# Side-chain swaps in a nanobody against ENPP4

Target, human ENPP4 (UniProt Q9Y6X5): LPPKLLLVSFDGFRADYLKNYEFPHLQNFIKEGVLVEHVKNVFITKTFPNHYSIVTGLYEESHGIVANSMYDAVTKKHFSDSNDKDPFWWNEAVPIWVTNQLQENRSSAAAMWPGTDVPIHDTISSYFMNYNSSVSFEERLNNITMWLNNSNPPVTFATLYWEEPDASGHKYGPEDKENMSRVLKKIDDLIGDLVQRLKMLGLWENLNVIITSDHGMTQCSQDRLINLDSCIDHSYYTLIDLSPVAAILPKINRTEVYNKLKNCSPHMNVYLKEDIPNRFYYQHNDRIQPIILVADEGWTIVLNESSQKLGDHGYDNSLPSMHPFLAAHGPAFHKGYKHSTINIVDIYPMMCHILGLKPHPNNGTFGHTKCLLVDQWCI

Starting nanobody: QVQLVESGGGLVQPGGSLRLSCVASGFTFSGSDYYAIGWFRQAPGKEREGLSSISGSSEGYESYSDSVKGRFTISRDNAKNTVYLQMNSLKPEDTAVYYCAAGEYIRGSDYWTYDYWGQGTQVTVSS

Predicted starting complex, target first:
């Protein structure tokens, strides 16, 4: 009777989509479980950092995945989606699937969650899929349910990742009701398929399931561009990441680069690393560059005058448009309970509690989530 | 190597029609929601403006900017690896260089990036 947990992420699922669109299957899931209406994620509000924050309970500066594009000046290594497999990048923290798998008589499984196809601290899940966006949700789900049902030692922690609604949010923007309604309906159908499959396999009653996301999405526009080429010559810096948080490695005196950038646009904040606001918890890692540029919501930093994205994320984590939600169902969770807000780093100690794992040092607060759990006194 | 070649531009009177073509080579467009071909324009002294896109999926999902919705229609011919823009009810404000571009979504890039652009074709709407 070891507790089992399935952690599911639908990338880019903005919290207020739940109230602005119809989700019959997800609403049934919530009705029989719990909902957290807003999850305050970590800055920067990007995919790789926030997925790693969920599974480590750490701010980005502490777990070392500080952006989707990174540069390490000591090793000269670059990180990107096409270059994310070096354990060097991931080894500054211990994700929950590693801790779980090192327990006696337990294994972990993963379907595409960021970092799960990398050996971290020389440990990779016993069952995993190499990342490939062409693999259908059905195939990901088939693998996860097979591993949950048929593995020895048993799989007690599993992850499942899906790229929508992030991909469509970028392409159409969150304000495109027609396209977003179609996309979100498909996601609700996938949630229905998930629940139905778990019921048919006899897993539903004894499996804890968390459905969450890493960030939201805000509307962008061709009318809201910040052209760096108008402010500074390329020769003065190396660009590590562009928008909406640009990471600037100066090639000349840092103060000179800062001075050229600080008046570039009223819609962009320019920070020397030491001046990054403390509330971001985004300063104390060598992978954070000496200067960062933070665009205002809905603004896009570009090198030329064109941009194709109509939606984006990565902005200030205080913005409601950047916040995802969390829903959960299973024997550990209350039924029909709604909670307003948690921090994304709080998910990790809650999951450790559910699985009976000792959490590593982290930034989460178990007390923020204990009212979701049946074995806790919510005072 | 990915190449895109536009054709079909020219001079037309207000209220007229043109059909632009975008022939892609070095790239098979169809088969994925994560690929798209879009049409853009840039008038003298103005920013480049996105007009319409069509996905590589079997459904061929279309999008339109408010400035052209109802007047322009995007379509594709997968056998010819070609995307079209049918432009009706043309106005002098539609005068611009029209570009097609091919792009894709990559999870780690977190946005649609149109990395391959055609040379452009001039459309002039004048009496």
């Amino acid at each position: 009777l070891p507790p089992k947990l399935l952690l599911v992420s639908f990338d880019g699922f903005r919290a207020d989509y739940l109230k602005n669109y119809e989700f019959p299957h997800l609403q049934n899931f919530i009705k029989e479980g719990v909902l957290v209406e807003h999850v305050k994620n970590v800055f920067i509000t990007k995919t790789f950092p926030n997925h790693y924050s969920i599974v480590t309970g750490l701010y980005e500066e502490s777990h070392g995945i500080v952006a989707n594009s990174m540069y390490d000046a000591v090793t000269k290594k670059h990180f990107s989606d096409s270059n994310d497999k070096d354990p060097f990048w991931w080894n500054e923290a211990v994700p929950i699937w590693v801790t779980n798998q090192l327990q006696e008589n337990r294994s972990s499984a993963a379907a595409m969650w960021p970092g799960t196809d990398v050996p971290i601290h020389d440990t990779i899940s016993s069952y995993f899929m190499n990342y490939n966006s062409s693999v259908s949700f059905e195939e990901r789900l088939n693998n996860i349910t097979m591993w949950l049902n048929n593995s020895n030692p048993p799989v007690t922690f599993a992850t499942l990742y899906w790229e929508e609604p992030d991909a469509s949010g970028h392409k159409y923007g969150p304000e495109d009701k027609e396209n977003m309604s179609r996309v979100l309906k498909k996601i609700d159908d996938l949630i229905g398929d998930l629940v139905q499959r778990l019921k048919m396999l006899g897993l539903w009653e004894n499996l804890n399931v968390i459905i969450t996301s890493d960030h939201g999405m805000t509307q962008c526009s061709q009318d809201r561009l910040i052209n760096l080429d108008s402010c500074i010559d390329h020769s003065y810096y190396t660009l590590i990441d562009l928008s909406p948080v640009a990471a600037i490695l100066p090639k000349i005196n840092r103060t000179e680069v800062y001075n050229k950038l600080k008046n570039c646009s009223p819609h962009m904040n320019v920070y020397l690393k030491e001046d990054i606001p403390n509330r971001f918890y985004y300063q104390h890692n060598d992978r954070i560059q000496p200067i960062i540029l933070v665009a205002d919501e809905g603004w896009t930093i570009v090198l030329n005058e064109s941009s194709q994205k109509l939606g984006d994320h990565g902005y200030d984590n205080s913005l409601p448009s950047m916040h995802p939600f969390l829903a959960a169902h299973g024997p550990a969770f209350h039924k029909g309970y709604k909670h307003s807000t948690i921090n994304i780093v709080d998910i990790y100690p809650m999951m450790c509690h559910i699985l009976g794992l000792k959490p590593h040092p982290n930034n989460g607060t178990f007390g923020h989530t204990k009212c979701l759990l049946v074995d806790q006194w919510c005072i | 190597q990915v190449q895109l070649v536009e054709s079909g531009g020219g001079l037309v009177q207000p209220g007229g029609s043109l059909r632009l073509s975008c022939v892609a080579s070095g790239f098979t467009f169809s088969g994925s929601d994560y690929y798209a071909i879009g049409w853009f324009r840039q008038a003298p002294g103005k920013e480049r403006e996105g007009l319409s896109s069509i996905s590589g999926s079997s459904e061929g999902y279309e999008s339109y900017s408010d400035s052209v919705k109802g007047r322009f229609t995007i379509s594709r011919d997968n056998a010819k690896n070609t995307v079209y823009l049918q432009m009706n009810s043309l106005k002098p404000e539609d005068t611009a260089v029209y570009y097609c571009a091919a792009g894709e979504y990559i999870r780690g890039s977190d946005y649609w990036t149109y990395d391959y652009w055609g040379q452009g074709t001039q459309v002039t709407v004048s009496s």

The target site combines a helical surface, including His170, Lys171, Tyr172, Arg182 and Lys186, with loops bearing aromatic residues such as Phe48 and Tyr131 and acidic ones such as Asp84 and Glu163. All structures and binding effects here come from computation rather than experiment.

Every swap is in the nanobody, and each variant is made from the incumbent, the best design so far. Numbering runs sequentially along each chain, without an antibody scheme. The starting nanobody has no reliable modelled position on the target.

## 1. Positions 57 and 62

Swapping serine 57 to lysine and glutamate 62 to threonine leaves the modelled interface equally poor. CDR2 becomes more positive, but neither version docks convincingly, so there are no contacts to compare. The starting design remains the incumbent.

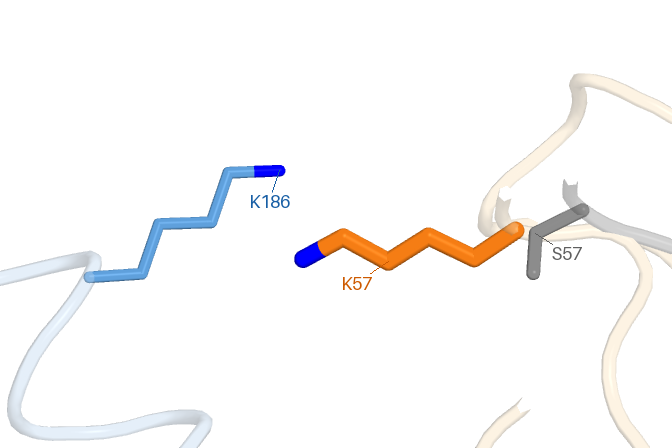
Serine 57 to lysine is shown with target Lys186, with the old side chain gray, the new one orange and the target residue blue. Dashes in these pictures mark polar contacts in a single prediction; the discussion ignores those that don't recur across predictions.

## 2. Position 107

Arginine 107 to isoleucine brings no predicted gain or loss. A branched hydrocarbon replaces a long, charged side chain in CDR3, and the nanobody's placement stays uncertain. The swap is dropped.

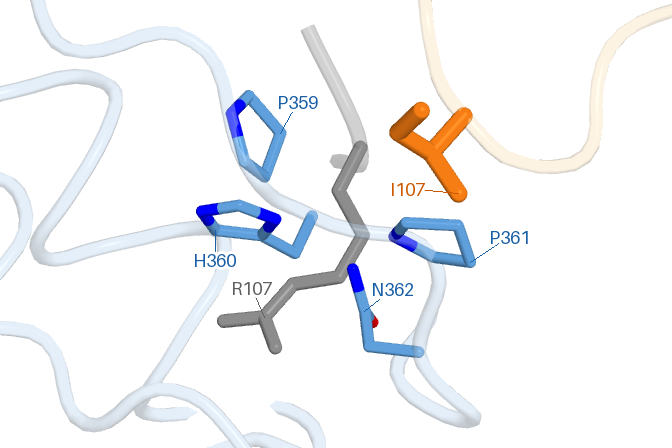
Arginine 107 to isoleucine appears with target Pro359, His360, Pro361 and Asn362, the old binder overlaid on the new pose.

## 3. Positions 62 and 111

With glutamate 62 to threonine and tyrosine 111 to histidine, the design is expected to be just as poor a binder, though it becomes the incumbent. CDR2 loses a negative charge and CDR3 takes a smaller ring, without a credible pose emerging. Both swaps carry forward with no evidence that either helps.

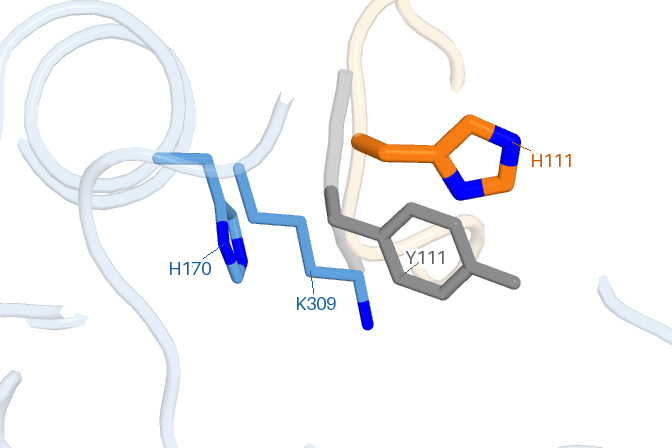
Tyrosine 111 to histidine is drawn with target His170 and Lys309.

## 4. Positions 32 and 111

Serine 32 to aspartate, with histidine 111 to tyrosine, leaves the modelled interface no better. Adding an acid to CDR1 while restoring the original CDR3 ring does not settle the nanobody on the target. The incumbent stands.

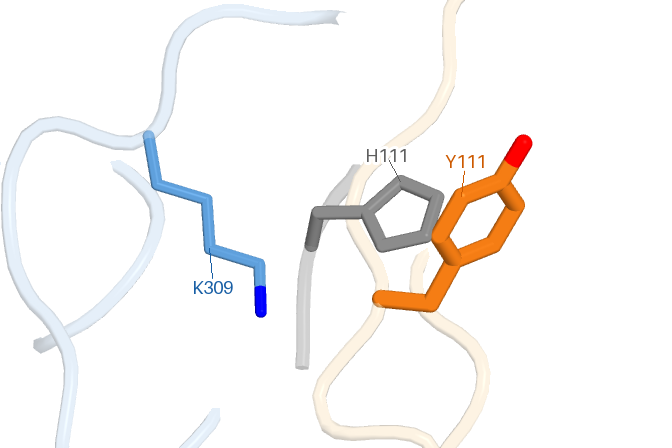
Histidine 111 to tyrosine is shown with target Lys309.

## 5. Positions 34 and 111

Tyrosine 34 to arginine and histidine 111 to tyrosine give no predicted change. This time CDR1 trades an aromatic ring for a positive charge, and docking remains too uncertain to interpret. Neither swap is kept.

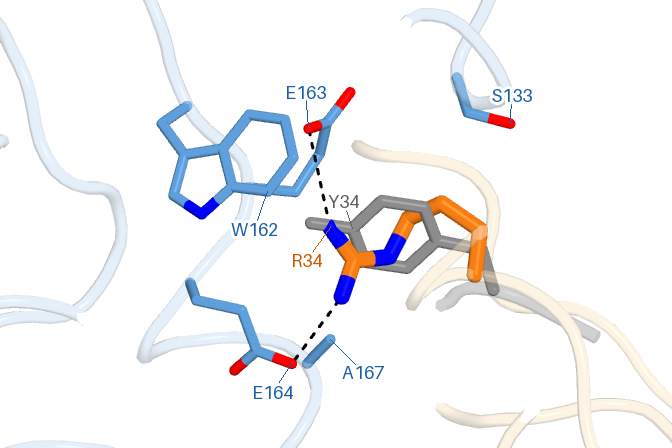
Tyrosine 34 to arginine appears with target Ser133, Trp162, Glu163, Glu164 and Ala167.

## 6. Positions 103 and 111

The variant with glycine 103 to serine and histidine 111 to tyrosine is expected to bind as poorly as the incumbent. Replacing glycine generally restricts a backbone, but any such effect on CDR3 yields no dependable pose. The variant is set aside.

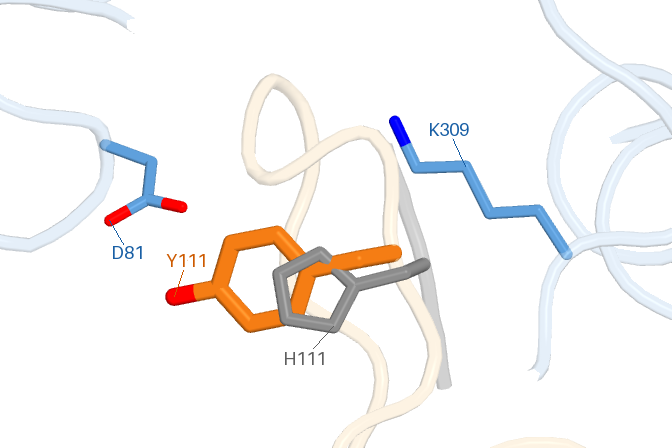
Histidine 111 to tyrosine is drawn with target Asp81 and Lys309.

## 7. Positions 30, 31 and 111

After serine 30 to aspartate, glycine 31 to serine and histidine 111 to tyrosine, the modelled interface is as poor as before. CDR1 becomes more acidic and probably less flexible, still without trustworthy contacts. The third variant remains the incumbent.

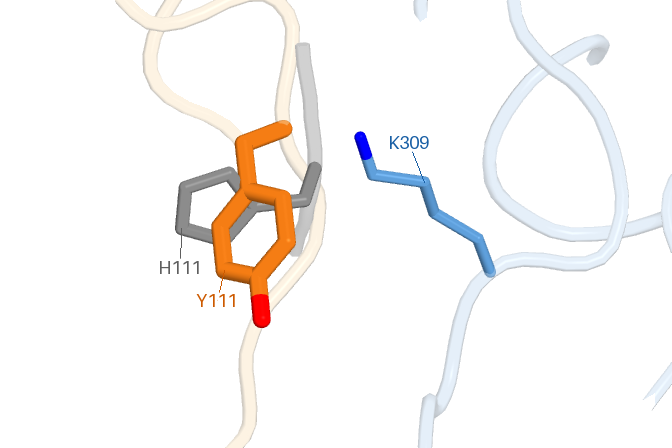
The swap of histidine 111 to tyrosine appears with target Lys309.

## 8. Positions 35, 53 and 61

Tyrosine 35 to serine, serine 53 to threonine and tyrosine 61 to phenylalanine together produce a large predicted gain. The nanobody, previously unplaced, now adopts a well-defined pose. In CDR2, Thr53 hydrogen-bonds to target Lys171, and Phe61 rests against target Arg182. Ser35, in CDR1, makes no consistent contact.

Threonine keeps a hydroxyl on a more constrained side chain, while phenylalanine offers a nonpolar ring to lie along arginine. Either could help seat CDR2 on the helical surface, but their effects cannot be separated from each other or from the swap at 35. This variant becomes the incumbent.

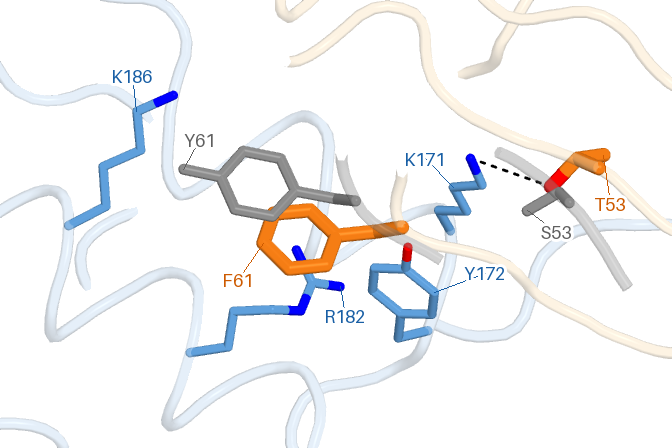
Tyrosine 61 to phenylalanine and serine 53 to threonine are shown with target Lys171, Tyr172, Arg182 and Lys186.

## 9. Positions 61, 106 and 107

With phenylalanine 61 to aspartate, isoleucine 106 to tryptophan and arginine 107 to isoleucine, the modelled interface deteriorates sharply. The pose is no longer reliable, and the incumbent stays.

In the incumbent's CDR3, Ile106 fits against target Asp81, Ser82 and Tyr131. Its neighbour Arg107 lies among target Phe48, Pro114, Tyr131 and Tyr161. Despite the like charge of target Lys85 nearby, it forms salt bridges with target Asp84 and Asp117 and hydrogen-bonds to the backbone of target Met112.

Isoleucine lacks the reach and charge to replace that arginine. Tryptophan may also crowd position 106, and aspartate removes the ring that meets target Arg182. Any of these could contribute to the predicted loss.

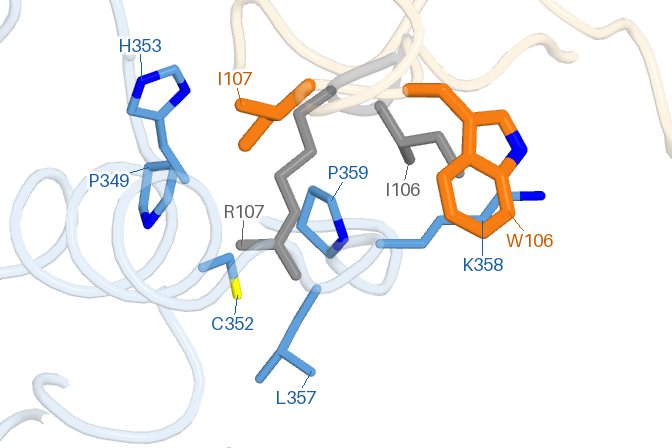
Arginine 107 to isoleucine and isoleucine 106 to tryptophan appear with target Pro349, Cys352, His353, Leu357, Lys358 and Pro359, the old binder overlaid on the new pose.

## 10. Positions 34, 35, 53 and 58

Combining tyrosine 34 to phenylalanine, serine 35 to tyrosine, threonine 53 to aspartate and serine 58 to aspartate gives a variant expected to be a far stronger binder. It becomes the incumbent.

Asp53 lies against target Lys171 and replaces threonine's hydrogen bond with a salt bridge. Phe34 loses the hydrogen bonds that tyrosine makes to target Trp162 and the backbone of Glu163 and Glu164, yet keeps its packing with those residues and with target Ser133 and Ala167. The restored Tyr35 reaches target Ser134, whereas position 58 has no lasting contact before or after.

Elsewhere, binder Phe61 now also touches target Lys186, and target Tyr172 gains packing from binder Ser63 and a hydrogen bond with the backbone of binder Thr62. The new charge pair plausibly draws CDR2 into a closer fit, although no swap is tested alone.

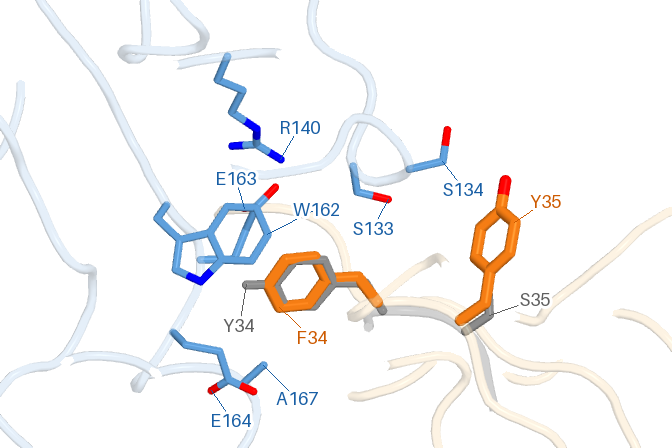
Tyrosine 34 to phenylalanine and serine 35 to tyrosine are drawn with target Ser133, Ser134, Arg140, Trp162, Glu163, Glu164 and Ala167.

## 11. Positions 60 and 111

Glycine 60 to serine and histidine 111 to leucine leave the modelled interface about the same. Leu111 sits against target Gln308 and Lys309, where histidine only grazes the lysine. Ser60 adds a backbone hydrogen bond to target Arg182, where glycine has no regular partner, and binder Ser55 gains a hydrogen bond to target Lys171.

Meanwhile, binder Glu59 leaves target Lys186 to pair with Arg182, and binder Asp33 loses its packing with target Trp162. These exchanges may simply cancel. The incumbent is retained.

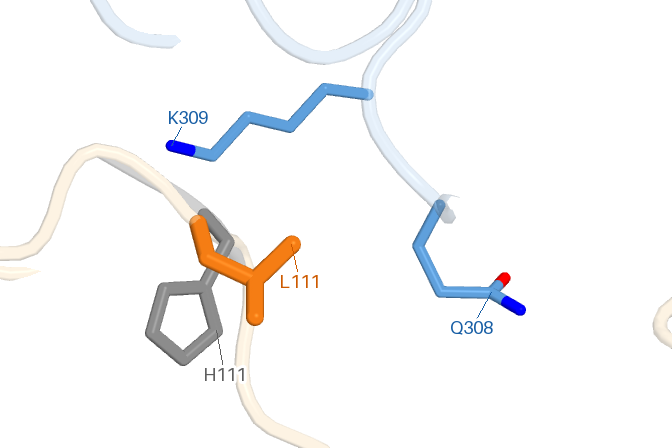
Histidine 111 to leucine is shown with target Gln308 and Lys309.

## 12. Positions 33, 62 and 108

Aspartate 33 to valine, threonine 62 to glutamate and glycine 108 to leucine cause a large predicted loss. The nanobody can no longer be placed with confidence, and the swaps are discarded.

In the incumbent, Asp33 touches target Trp162 and forms a salt bridge with target Lys186, a pairing valine cannot make. Binder Thr62 and Gly108 hydrogen-bond through their backbones to target Tyr172 and Asn68, respectively. Leucine may not fit where glycine brings CDR3 close to the target, and glutamate returns a charge to position 62. Which swap matters most is unresolved.

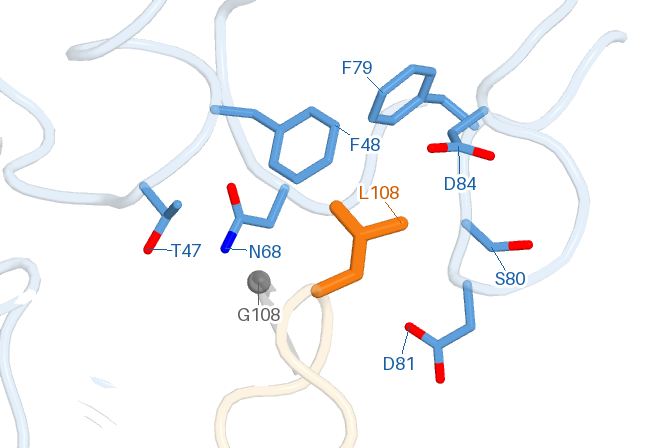
Glycine 108 to leucine appears with target Thr47, Phe48, Asn68, Phe79, Ser80, Asp81 and Asp84.

## 13. Positions 58 and 62

With aspartate 58 to serine and threonine 62 to isoleucine, the design is expected to bind about as well as the incumbent, which stays. Neither residue at 58 engages the target consistently, suggesting that the aspartate contributes little. Ile62 preserves the hydrogen bond to target Tyr172, which uses the binder's backbone and needs no side-chain hydroxyl. Binder Ser63 loses contact with that tyrosine at little apparent cost.

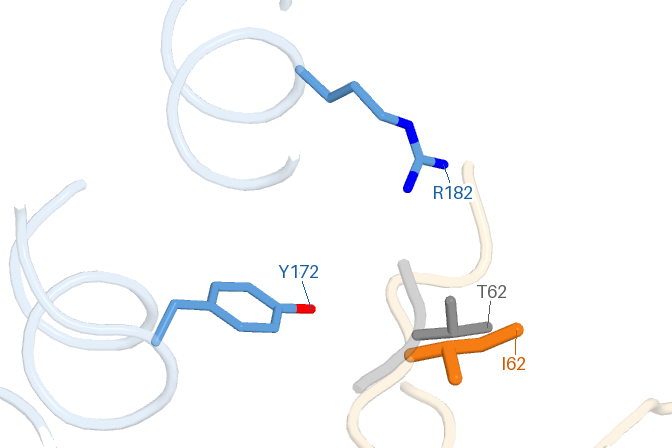
Threonine 62 to isoleucine is drawn with target Tyr172 and Arg182.

## 14. Positions 35 and 60

Tyrosine 35 to threonine and glycine 60 to serine bring no clear predicted gain or loss. The shorter Thr35 only brushes target Ser134, while Ser60 again adds a backbone hydrogen bond to target Arg182. Binder Glu59 again shifts its salt bridge from target Lys186 to Arg182, and binder Phe61 also loses touch with that lysine. Binder Arg107 gains a salt bridge with target Asp117.

The ring at 35 appears dispensable here, though the added bonds could mask a cost. Neither swap carries forward.

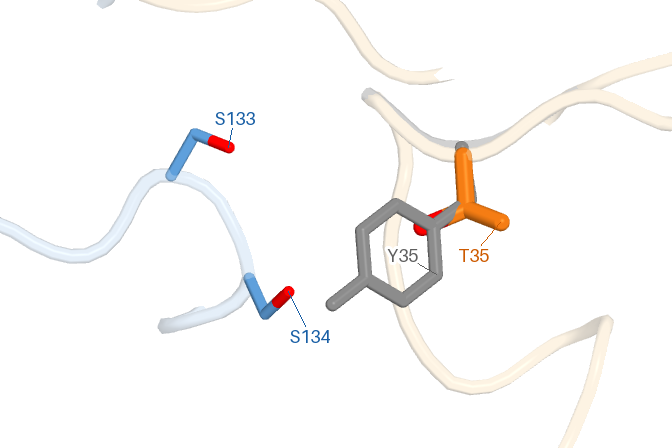
Tyrosine 35 to threonine is shown with target Ser133 and Ser134.

## What the target wants

The best design overall is variant 10: QVQLVESGGGLVQPGGSLRLSCVASGFTFSGSDFYAIGWFRQAPGKEREGLSDISGSDEGFTSYSDSVKGRFTISRDNAKNTVYLQMNSLKPEDTAVYYCAAGEYIRGSDHWTYDYWGQGTQVTVSS

It differs from the start by Phe34, Asp53, Asp58, Phe61, Thr62 and His111. Its interface is confidently modelled, and it is expected to be a far stronger binder.

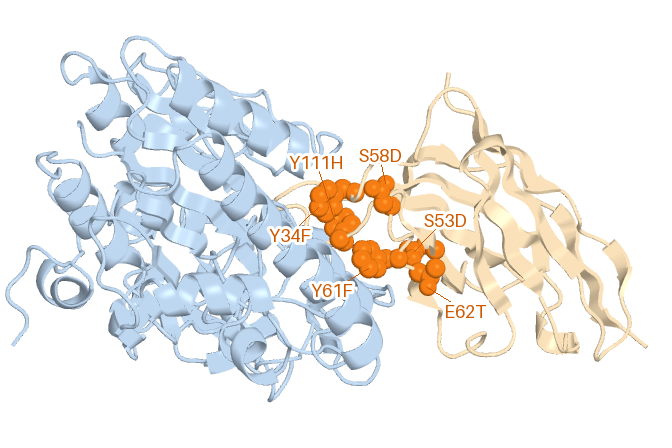
The whole final complex shows the target in pale blue and the binder in pale orange, with side chains that differ from the start as orange spheres.

The predictions favor acidic side chains facing the target's helical lysines: binder Asp53 at Lys171, and binder Asp33 and Glu59 at Lys186. They also favor aromatic packing, with binder Phe61 along target Arg182, Val183 and Lys186, and binder Phe34 beside target Trp162 and Ala167.

In CDR3, the favored design has a medium-sized hydrophobic residue at 106, a long cation at 107 reaching among target aromatics to Asp84, and glycine at 108. Binder Tyr105 and Trp112 add rings around target Ala167, and binder Asp110 pairs with target Lys46, though these positions are never varied.

Binder positions 35, 58, 60 and 111 look tolerant, and 62 accepts threonine or isoleucine. The predictions argue against combinations that remove the charge at 33 or 107, replace the ring at 61, add bulk at 106 or 108, or return glutamate to 62. Because those swaps come in groups, each individual warning remains an inference.